# Shaping a minibinder for a CheW-like domain

The target is a CheW-like domain-containing protein from Neosynechococcus sphagnicola, possibly just one domain of it.

Target sequence: MSQDFFYVYLRHSVKMVLPLDRTSEVISLQRGDICPIPGVAASLLGVVNQRGKLLWVLDLSDLLALPAFTTSPGLQDQLTLVVLADTAPTVGQMAVGQSERQLGCVVSALKGILPLEPDQFRGLPQKLSAASKAFLSGMAVIEKSPAAVLNVDAVLAAL

Starting binder, 91 residues: MDYEKIIEEFKRYIRFVKRRMFRAVNYGGDFDAESFLALAERMYKLAKRYKKELEKEDDEESEELKEILKEILKLMKKDIKKLKKLIKKAQ

A model of the two together, with the target as the first chain:
Amino acid sequence: MSQDFFYVYLRHSVKMVLPLDRTSEVISLQRGDICPIPGVAASLLGVVNQRGKLLWVLDLSDLLALPAFTTSPGLQDQLTLVVLADTAPTVGQMAVGQSERQLGCVVSALKGILPLEPDQFRGLPQKLSAASKAFLSGMAVIEKSPAAVLNVDAVLAAL
Amino acid sequence: MDYEKIIEEFKRYIRFVKRRMFRAVNYGGDFDAESFLALAERMYKLAKRYKKELEKEDDEESEELKEILKEILKLMKKDIKKLKKLIKKAQ
């Protein structure tokens, strides 16, 4: 009945939950490890090498159009990434060596893992930014406080 | 358009690719050469596009930037050839 979610903060203490079954790992890296790629959306910070594979890095705060801080981030700043995965199941069989789309999503803080019950979820508010409408699937109530629910499929499809 | 910033990003990209190929050749282990090749071909096409756009400019600053982009394209082409060789050897 309940489902597990990563509970994270974005810029300005914006609260968000991400489905745990759509995440493959959590990574810490330095901002300088990210290789910027010209000509992509501003929210795509670039690529990193993760164990011999390319991983695209997306800033969730930028994707949701949250205001930037007035100071520029340093190359030595540590970033926390929650890696999203395309978990479309292979019915009846798991293909060995089959590539799965992955996307490293920068968050400001990882607060933990929470079970959420269905009655904690709400629909999206009527007045939302275009970015929120595109990339959120709803809201969750956690300790009487709202948290945004990320639409993982929408994020992966937009890339 | 800030061509100087774009050129620095291409230079960073070239160093990123060379470091990964060097590690794959000298230390072994997993290396997704096909994903790196796909990115490299995209980056080559993009650098060509910027150079073509810059050729529409006539000033002295654009001439220096054009020469830098020529060198970048040569380096990218070398990297693409190396990546293709790595893919063939892994087959």
């Amino acid at each position: 009945m309940s489902q597990d979610f990563f509970y994270v903060y974005l810029r300005h203490s914006v609260k968000m939950v991400l489905p745990l079954d759509r995440t493959s790992e959590v990574i810490s890296l330095q901002r300088g490890d990210i290789c910027p790629i010209p000509g992509v959306a501003a929210s795509l910070l670039g690529v990193v090498n993760q164990r011999g594979k390319l991983l695209w890095v997306l800033d969730l705060s930028d994707l949701l159009a949250l205001p930037a801080f007035t100071t520029s981030p340093g190359l030595q700043d540590q970033l926390t990434l929650v890696v999203l995965a395309d978990t479309a199941p292979t019915v009846g069989q798991m293909a060995v060596g089959q590539s799965e789309r992955q996307l490293g999503c920068v968050v400001s803080a990882l607060k933990g893992i929470l079970p959420l019950e269905p009655d904690q979820f709400r629909g999206l508010p009527q007045k939302l930014s275009a970015a929120s409408k595109a990339f959120l699937s709803g809201m969750a109530v956690i300790e009487k406080s709202p948290a945004a629910v990320l639409n993982v499929d929408a994020v992966l499809a937009a890339l | 358009m800030d061509y100087e910033k774009i050129i620095e990003e291409f230079k960073r990209y070239i160093r990123f690719v060379k470091r990964r190929m060097f590690r794959a050749v000298n230390y072994g282990g997993d290396f997704d050469a096909e994903s790196f090749l796909a990115l490299a071909e995209r980056m080559y096409k993009l650098a060509k596009r910027y150079k073509k756009e810059l050729e529409k400019e006539d000033d002295e600053e654009s001439e220096e930037l054009k020469e830098i982009l020529k060198e970048i394209l040569k380096l990218m082409k070398k990297d693409i050839k190396k990546l293709k060789k790595l893919i063939k050897k892994a087959q």

The target's site combines a loop carrying Cys35, Pro36, Ile37 and Pro38 with strands carrying Val47, Asn49, Leu54 and Trp56, joined by a turn at Gly52. The binder faces it with helices 1 and 2.

All structures and binding verdicts here come from computed predictions, not measurements. Each mutant makes swaps in the reference, the best binder so far.

## The target's strands and neighboring loop

In p.Arg20Phe/p.Phe36Tyr, the outgoing arginine rests against target Asn49 and the outgoing phenylalanine against target Leu54. Do these swaps weaken the interaction?

Prediction: No, it tightens greatly, and this mutant becomes the reference. Binder Tyr36 keeps the Leu54 contact and adds a hydrogen bond to target Asn49, which binder Phe20 also touches. Giving that amide both a hydroxyl partner and an aromatic neighbor may explain the gain, though neither swap is tested alone.

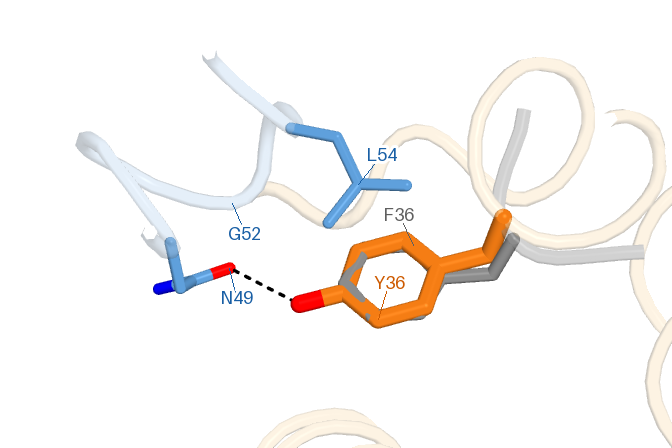
The p.Phe36Tyr swap, with the old side chain gray, the new one orange, and target Asn49, Gly52 and Leu54 blue. Dashes in these pictures mark polar contacts in a single prediction; a bond that most other predictions lack is treated as absent in the text.

Binder Phe10 touches target Pro38, while binder Asp32 meets target Lys53 and shares a backbone hydrogen bond with Gly52. What's the likely effect of p.Phe10Ile/p.Asp32Ile?

Prediction: Likely a large loss in binding. The mutant cannot be placed reliably on the target. Branched, nonpolar isoleucine might distort the binder's loop at position 32, but either swap could be responsible.

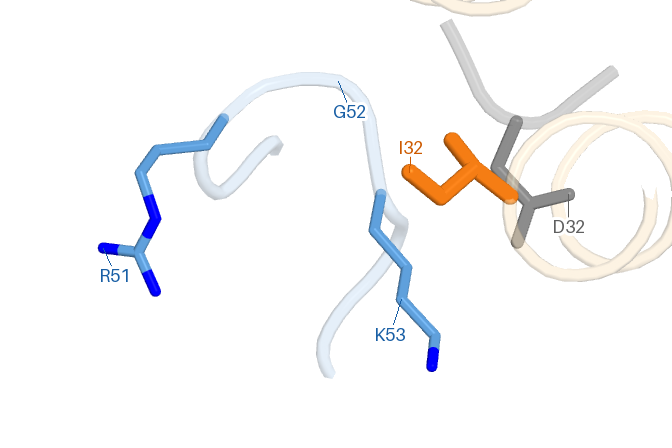
The p.Asp32Ile swap, overlaid on the reference pose, with target Arg51, Gly52 and Lys53.

Binder Phe16 spans target Cys35, Val47, Val48, Asn49 and Leu54; binder Leu39 contacts target Ile37, Val47, Leu54 and Trp56. Is it correct to say that p.Phe16Leu/p.Leu39Thr outperforms the reference?

Prediction: Incorrect; it underperforms. The new leucine only grazes target Cys35, Val47 and Leu54, and the threonine retains just Leu54. The smaller side chains probably underfill this hydrophobic patch, despite new contacts along helix 1.

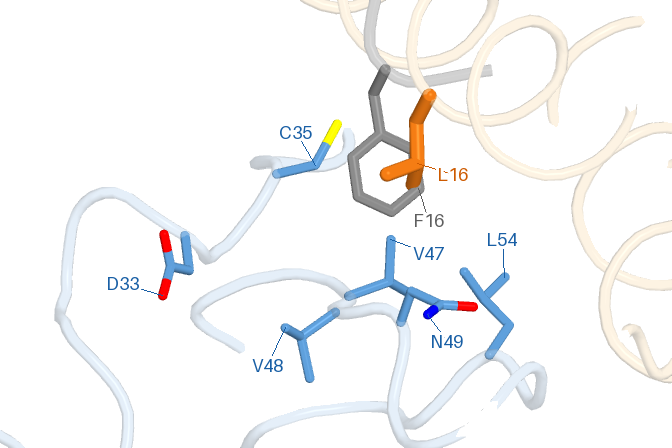
The p.Phe16Leu swap with target Asp33, Cys35, Val47, Val48, Asn49 and Leu54.

Binder Arg12 lies against target Pro36 and hydrogen-bonds to the Ile34 backbone; binder Phe10 meets target Pro38. If p.Phe10Leu/p.Arg12Gly were built, would it beat the reference?

Prediction: Most likely, yes, and both swaps carry forward. Binder Leu10 still meets Pro38, while Gly12 only brushes target Cys35. Binder Ile6, Glu9 and Tyr13 gain contacts with target Pro38, Pro36 and Ile37, respectively. Shedding bulk may let helix 1 settle against the loop, outweighing the lost hydrogen bond.

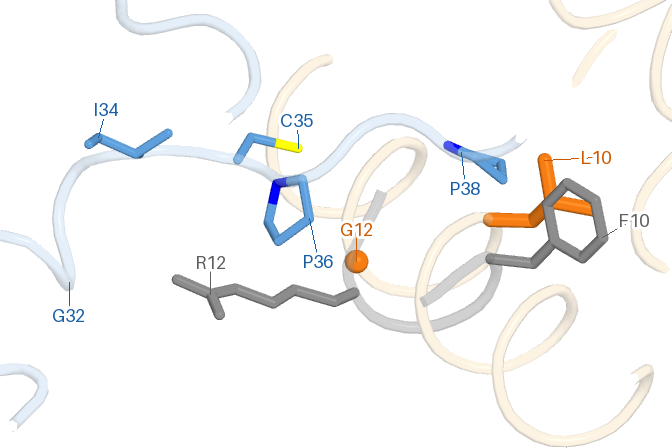
The p.Phe10Leu/p.Arg12Gly swaps with target Gly32, Ile34, Cys35, Pro36 and Pro38.

## Around the start of helix 2

Binder Tyr36 engages target Asn49 and Leu54, and binder Leu39 sits against target Val47, Leu54 and Trp56. Is p.Tyr36Arg/p.Leu39Ala worse at binding than the reference?

Prediction: Yes, far worse. No dependable bound arrangement emerges. Trading a ring for a charge while shortening the leucine plausibly strips hydrophobic cover from the target's strands.

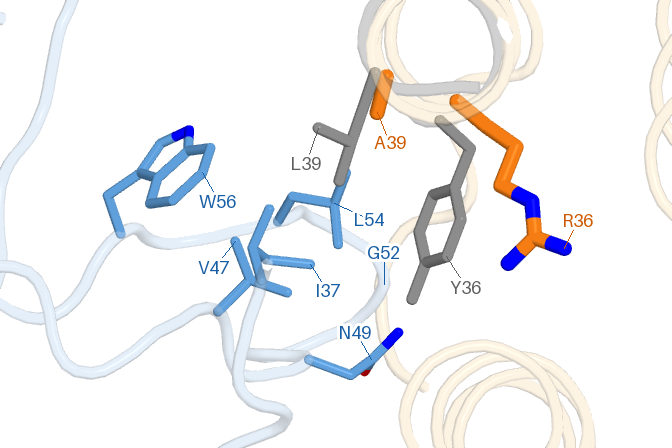
The p.Tyr36Arg/p.Leu39Ala swaps, overlaid on the reference pose, with target Ile37, Val47, Asn49, Gly52, Leu54 and Trp56.

Binder Ser35 and Tyr50 make only glancing contact with target Leu54 and Gly39, respectively. Does p.Ser35Tyr/p.Tyr50Phe weaken the interaction?

Prediction: Yes, severely, leaving the binder's placement uncertain. Tyrosine may be too large for the serine's space, although the hydroxyl lost at position 50 could also matter.

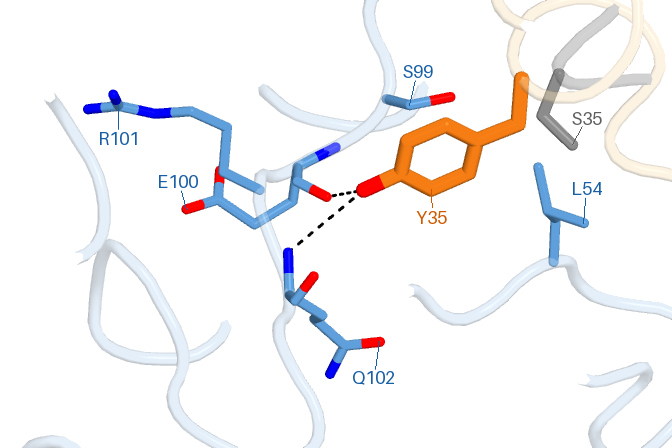
The p.Ser35Tyr swap with target Leu54, Ser99, Glu100, Arg101 and Gln102.

Binder Gly12 skims target Cys35, as binder Ser35 does target Leu54. What's the likely effect of p.Gly12Phe/p.Ser35Ile?

Prediction: Likely a steep loss in binding, with no trustworthy model of the complex. Both swaps add bulk, so crowding is a reasonable guess: light contact need not mean spare room.

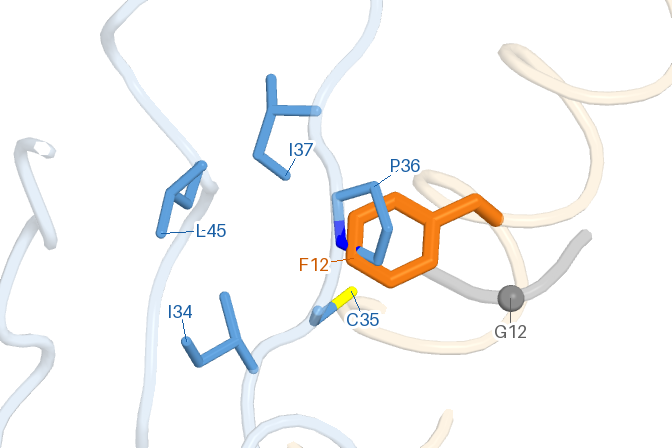
The p.Gly12Phe swap, overlaid on the reference pose, with target Ile34, Cys35, Pro36, Ile37 and Leu45.

Binder Glu34 has no consistent contact with the target. Is it correct to say that p.Glu34Arg outperforms the reference?

Prediction: Incorrect; it binds less well. Arginine finds no lasting partner either, so contacts do not explain the cost of this charge reversal.

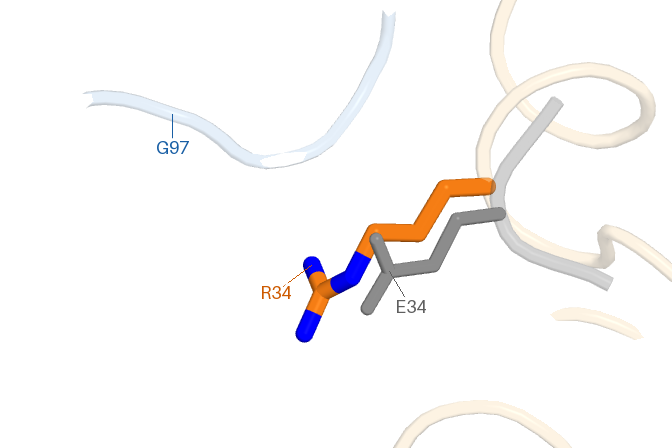
The p.Glu34Arg swap with target Gly97.

## The target's prolines and the interface rim

Binder Glu9 lies along target Pro36 and Pro38. If p.Glu9Met were built, would it beat the reference?

Prediction: Probably not; they'd be about even, so the reference stays. Methionine additionally reaches target Ile37, but binder Ile6 loses target Pro38 and binder Tyr13 loses Ile37. These changes may cancel out.

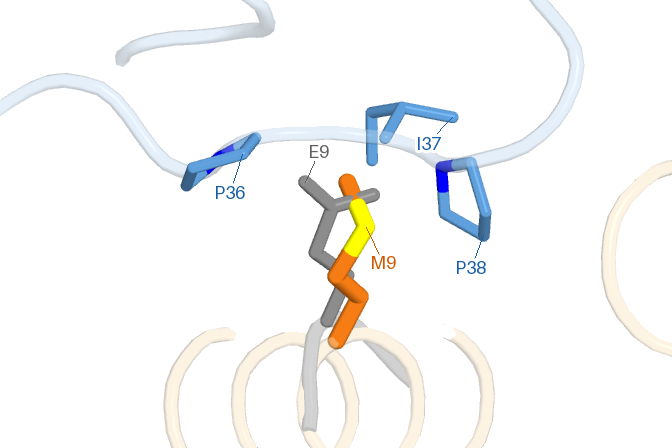
The p.Glu9Met swap with target Pro36, Ile37 and Pro38.

Binder Phe22 has no regular target partner, and binder Phe31 just grazes target Gly52. Is p.Phe22Tyr/p.Phe31Leu worse at binding than the reference?

Prediction: Yes, much worse. The new residues touch as little as the old, yet binder Ile6, Tyr13 and Phe20 lose their respective contacts with target Pro38, Ile37 and Asn49. One or both replaced phenylalanines may help position helix 1.

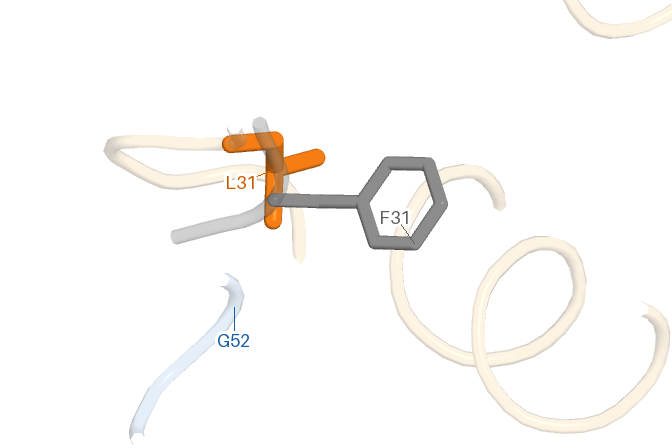
The p.Phe31Leu swap with target Gly52.

Binder Met43 nestles against target Ile37 and Pro38. Does p.Met43Leu weaken the interaction?

Prediction: No, it tightens, making this the new reference. Leucine touches the same residues, so the contacts alone give no reason. Being less flexible, it may fit this nonpolar spot at a lower cost in mobility.

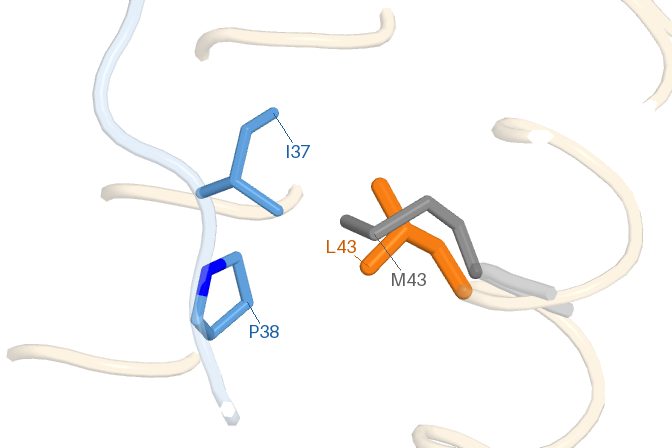
The p.Met43Leu swap with target Ile37 and Pro38.

Binder Leu10 leans on target Pro38, and binder Phe20 on target Asn49. What's the likely effect of p.Leu10Lys/p.Phe20Tyr?

Prediction: Likely a major loss in binding, and the bound geometry is unresolved. Both swaps add polar groups, which may be costly to shield from water without suitable partners.

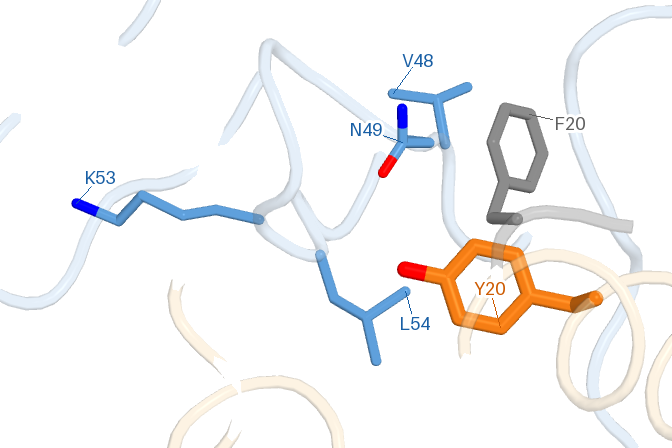
The p.Phe20Tyr swap, overlaid on the reference pose, with target Val48, Asn49, Lys53 and Leu54.

Binder Phe31 and Ser35 lightly touch target Gly52 and Leu54, respectively. Is it correct to say that p.Phe31Leu/p.Ser35Phe outperforms the reference?

Prediction: Incorrect; it falls far behind and finds no reliable placement. This echoes earlier mutants that enlarge Ser35 or replace Phe31, though neither change is isolated.

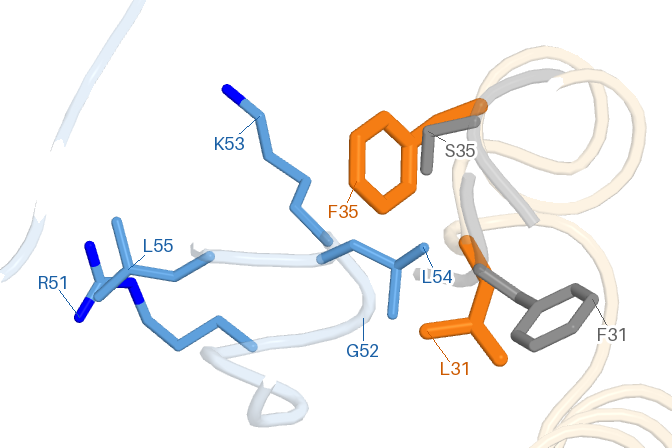
The p.Phe31Leu/p.Ser35Phe swaps, overlaid on the reference pose, with target Arg51, Gly52, Lys53, Leu54 and Leu55.

Binder Glu9 contacts target Pro36 and Pro38, while Glu67, on binder helix 3, makes no sustained target contact. If p.Glu9Asp/p.Glu67Lys were built, would it beat the reference?

Prediction: Probably not; they'd be level, and neither swap is kept. Aspartate still reaches both prolines and lysine gains no target partner, which may be why little changes.

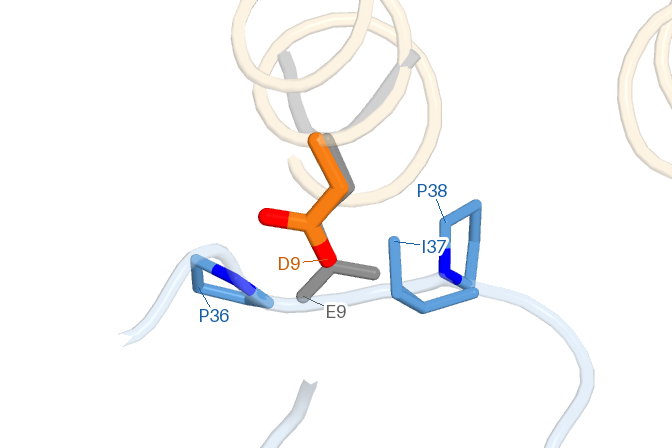
The p.Glu9Asp swap with target Pro36, Ile37 and Pro38.

Binder Leu10 touches target Pro38, and p.Leu10Phe restores the starting residue. Is this mutant worse at binding than the reference?

Prediction: No, they're comparable, and leucine stays. Phenylalanine meets Pro38 too. This suggests that the earlier gain from p.Phe10Leu/p.Arg12Gly owes more to glycine, although binder position 43 has since changed.

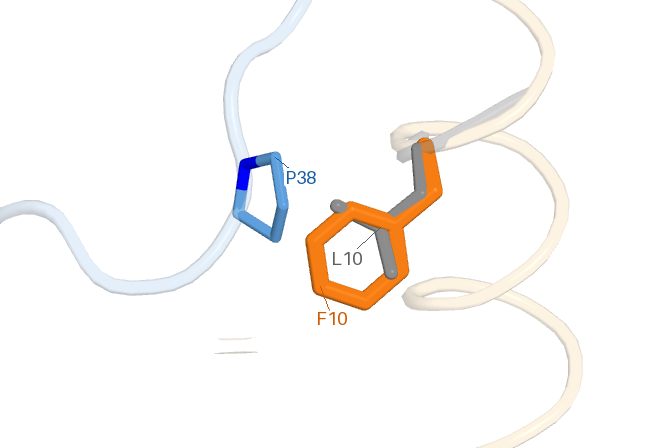
The p.Leu10Phe swap with target Pro38.

## The whole interface

The best design carries p.Phe10Leu/p.Arg12Gly/p.Arg20Phe/p.Phe36Tyr/p.Met43Leu. It is predicted to bind far better than the start, with a confidently modelled interface.

Final sequence: MDYEKIIEELKGYIRFVKRFMFRAVNYGGDFDAESYLALAERLYKLAKRYKKELEKEDDEESEELKEILKEILKLMKKDIKKLKKLIKKAQ

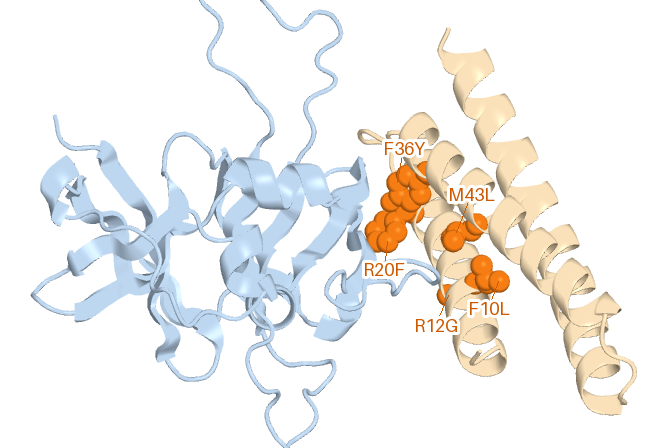
The final complex, with the target pale blue, the binder pale orange, and side chains that differ from the start as orange spheres.

Over the target's strands, the predictions favor substantial hydrophobic side chains at binder positions 16 and 39, here phenylalanine and leucine. Around target Asn49, they favor binder Phe20 paired with a hydrogen-bonding Tyr36. Binder Asp32 holds the target's turn through its backbone.

Along the target's proline-bearing loop, they favor leucine over methionine at binder position 43 and probably glycine at 12, with binder Ile6, Tyr13 and Leu46 completing the contact. Position 10 accepts leucine or phenylalanine, and position 9 accepts glutamate, aspartate or methionine.

The predictions argue against arginine at binder position 34. On the less certain evidence of paired swaps, they also discourage shrinking 16 and 39, adding bulk at 12 or 35, placing positive charge at 10 or 36, putting tyrosine at 20 or 22, and disturbing the binder's loop at Phe31 and Asp32.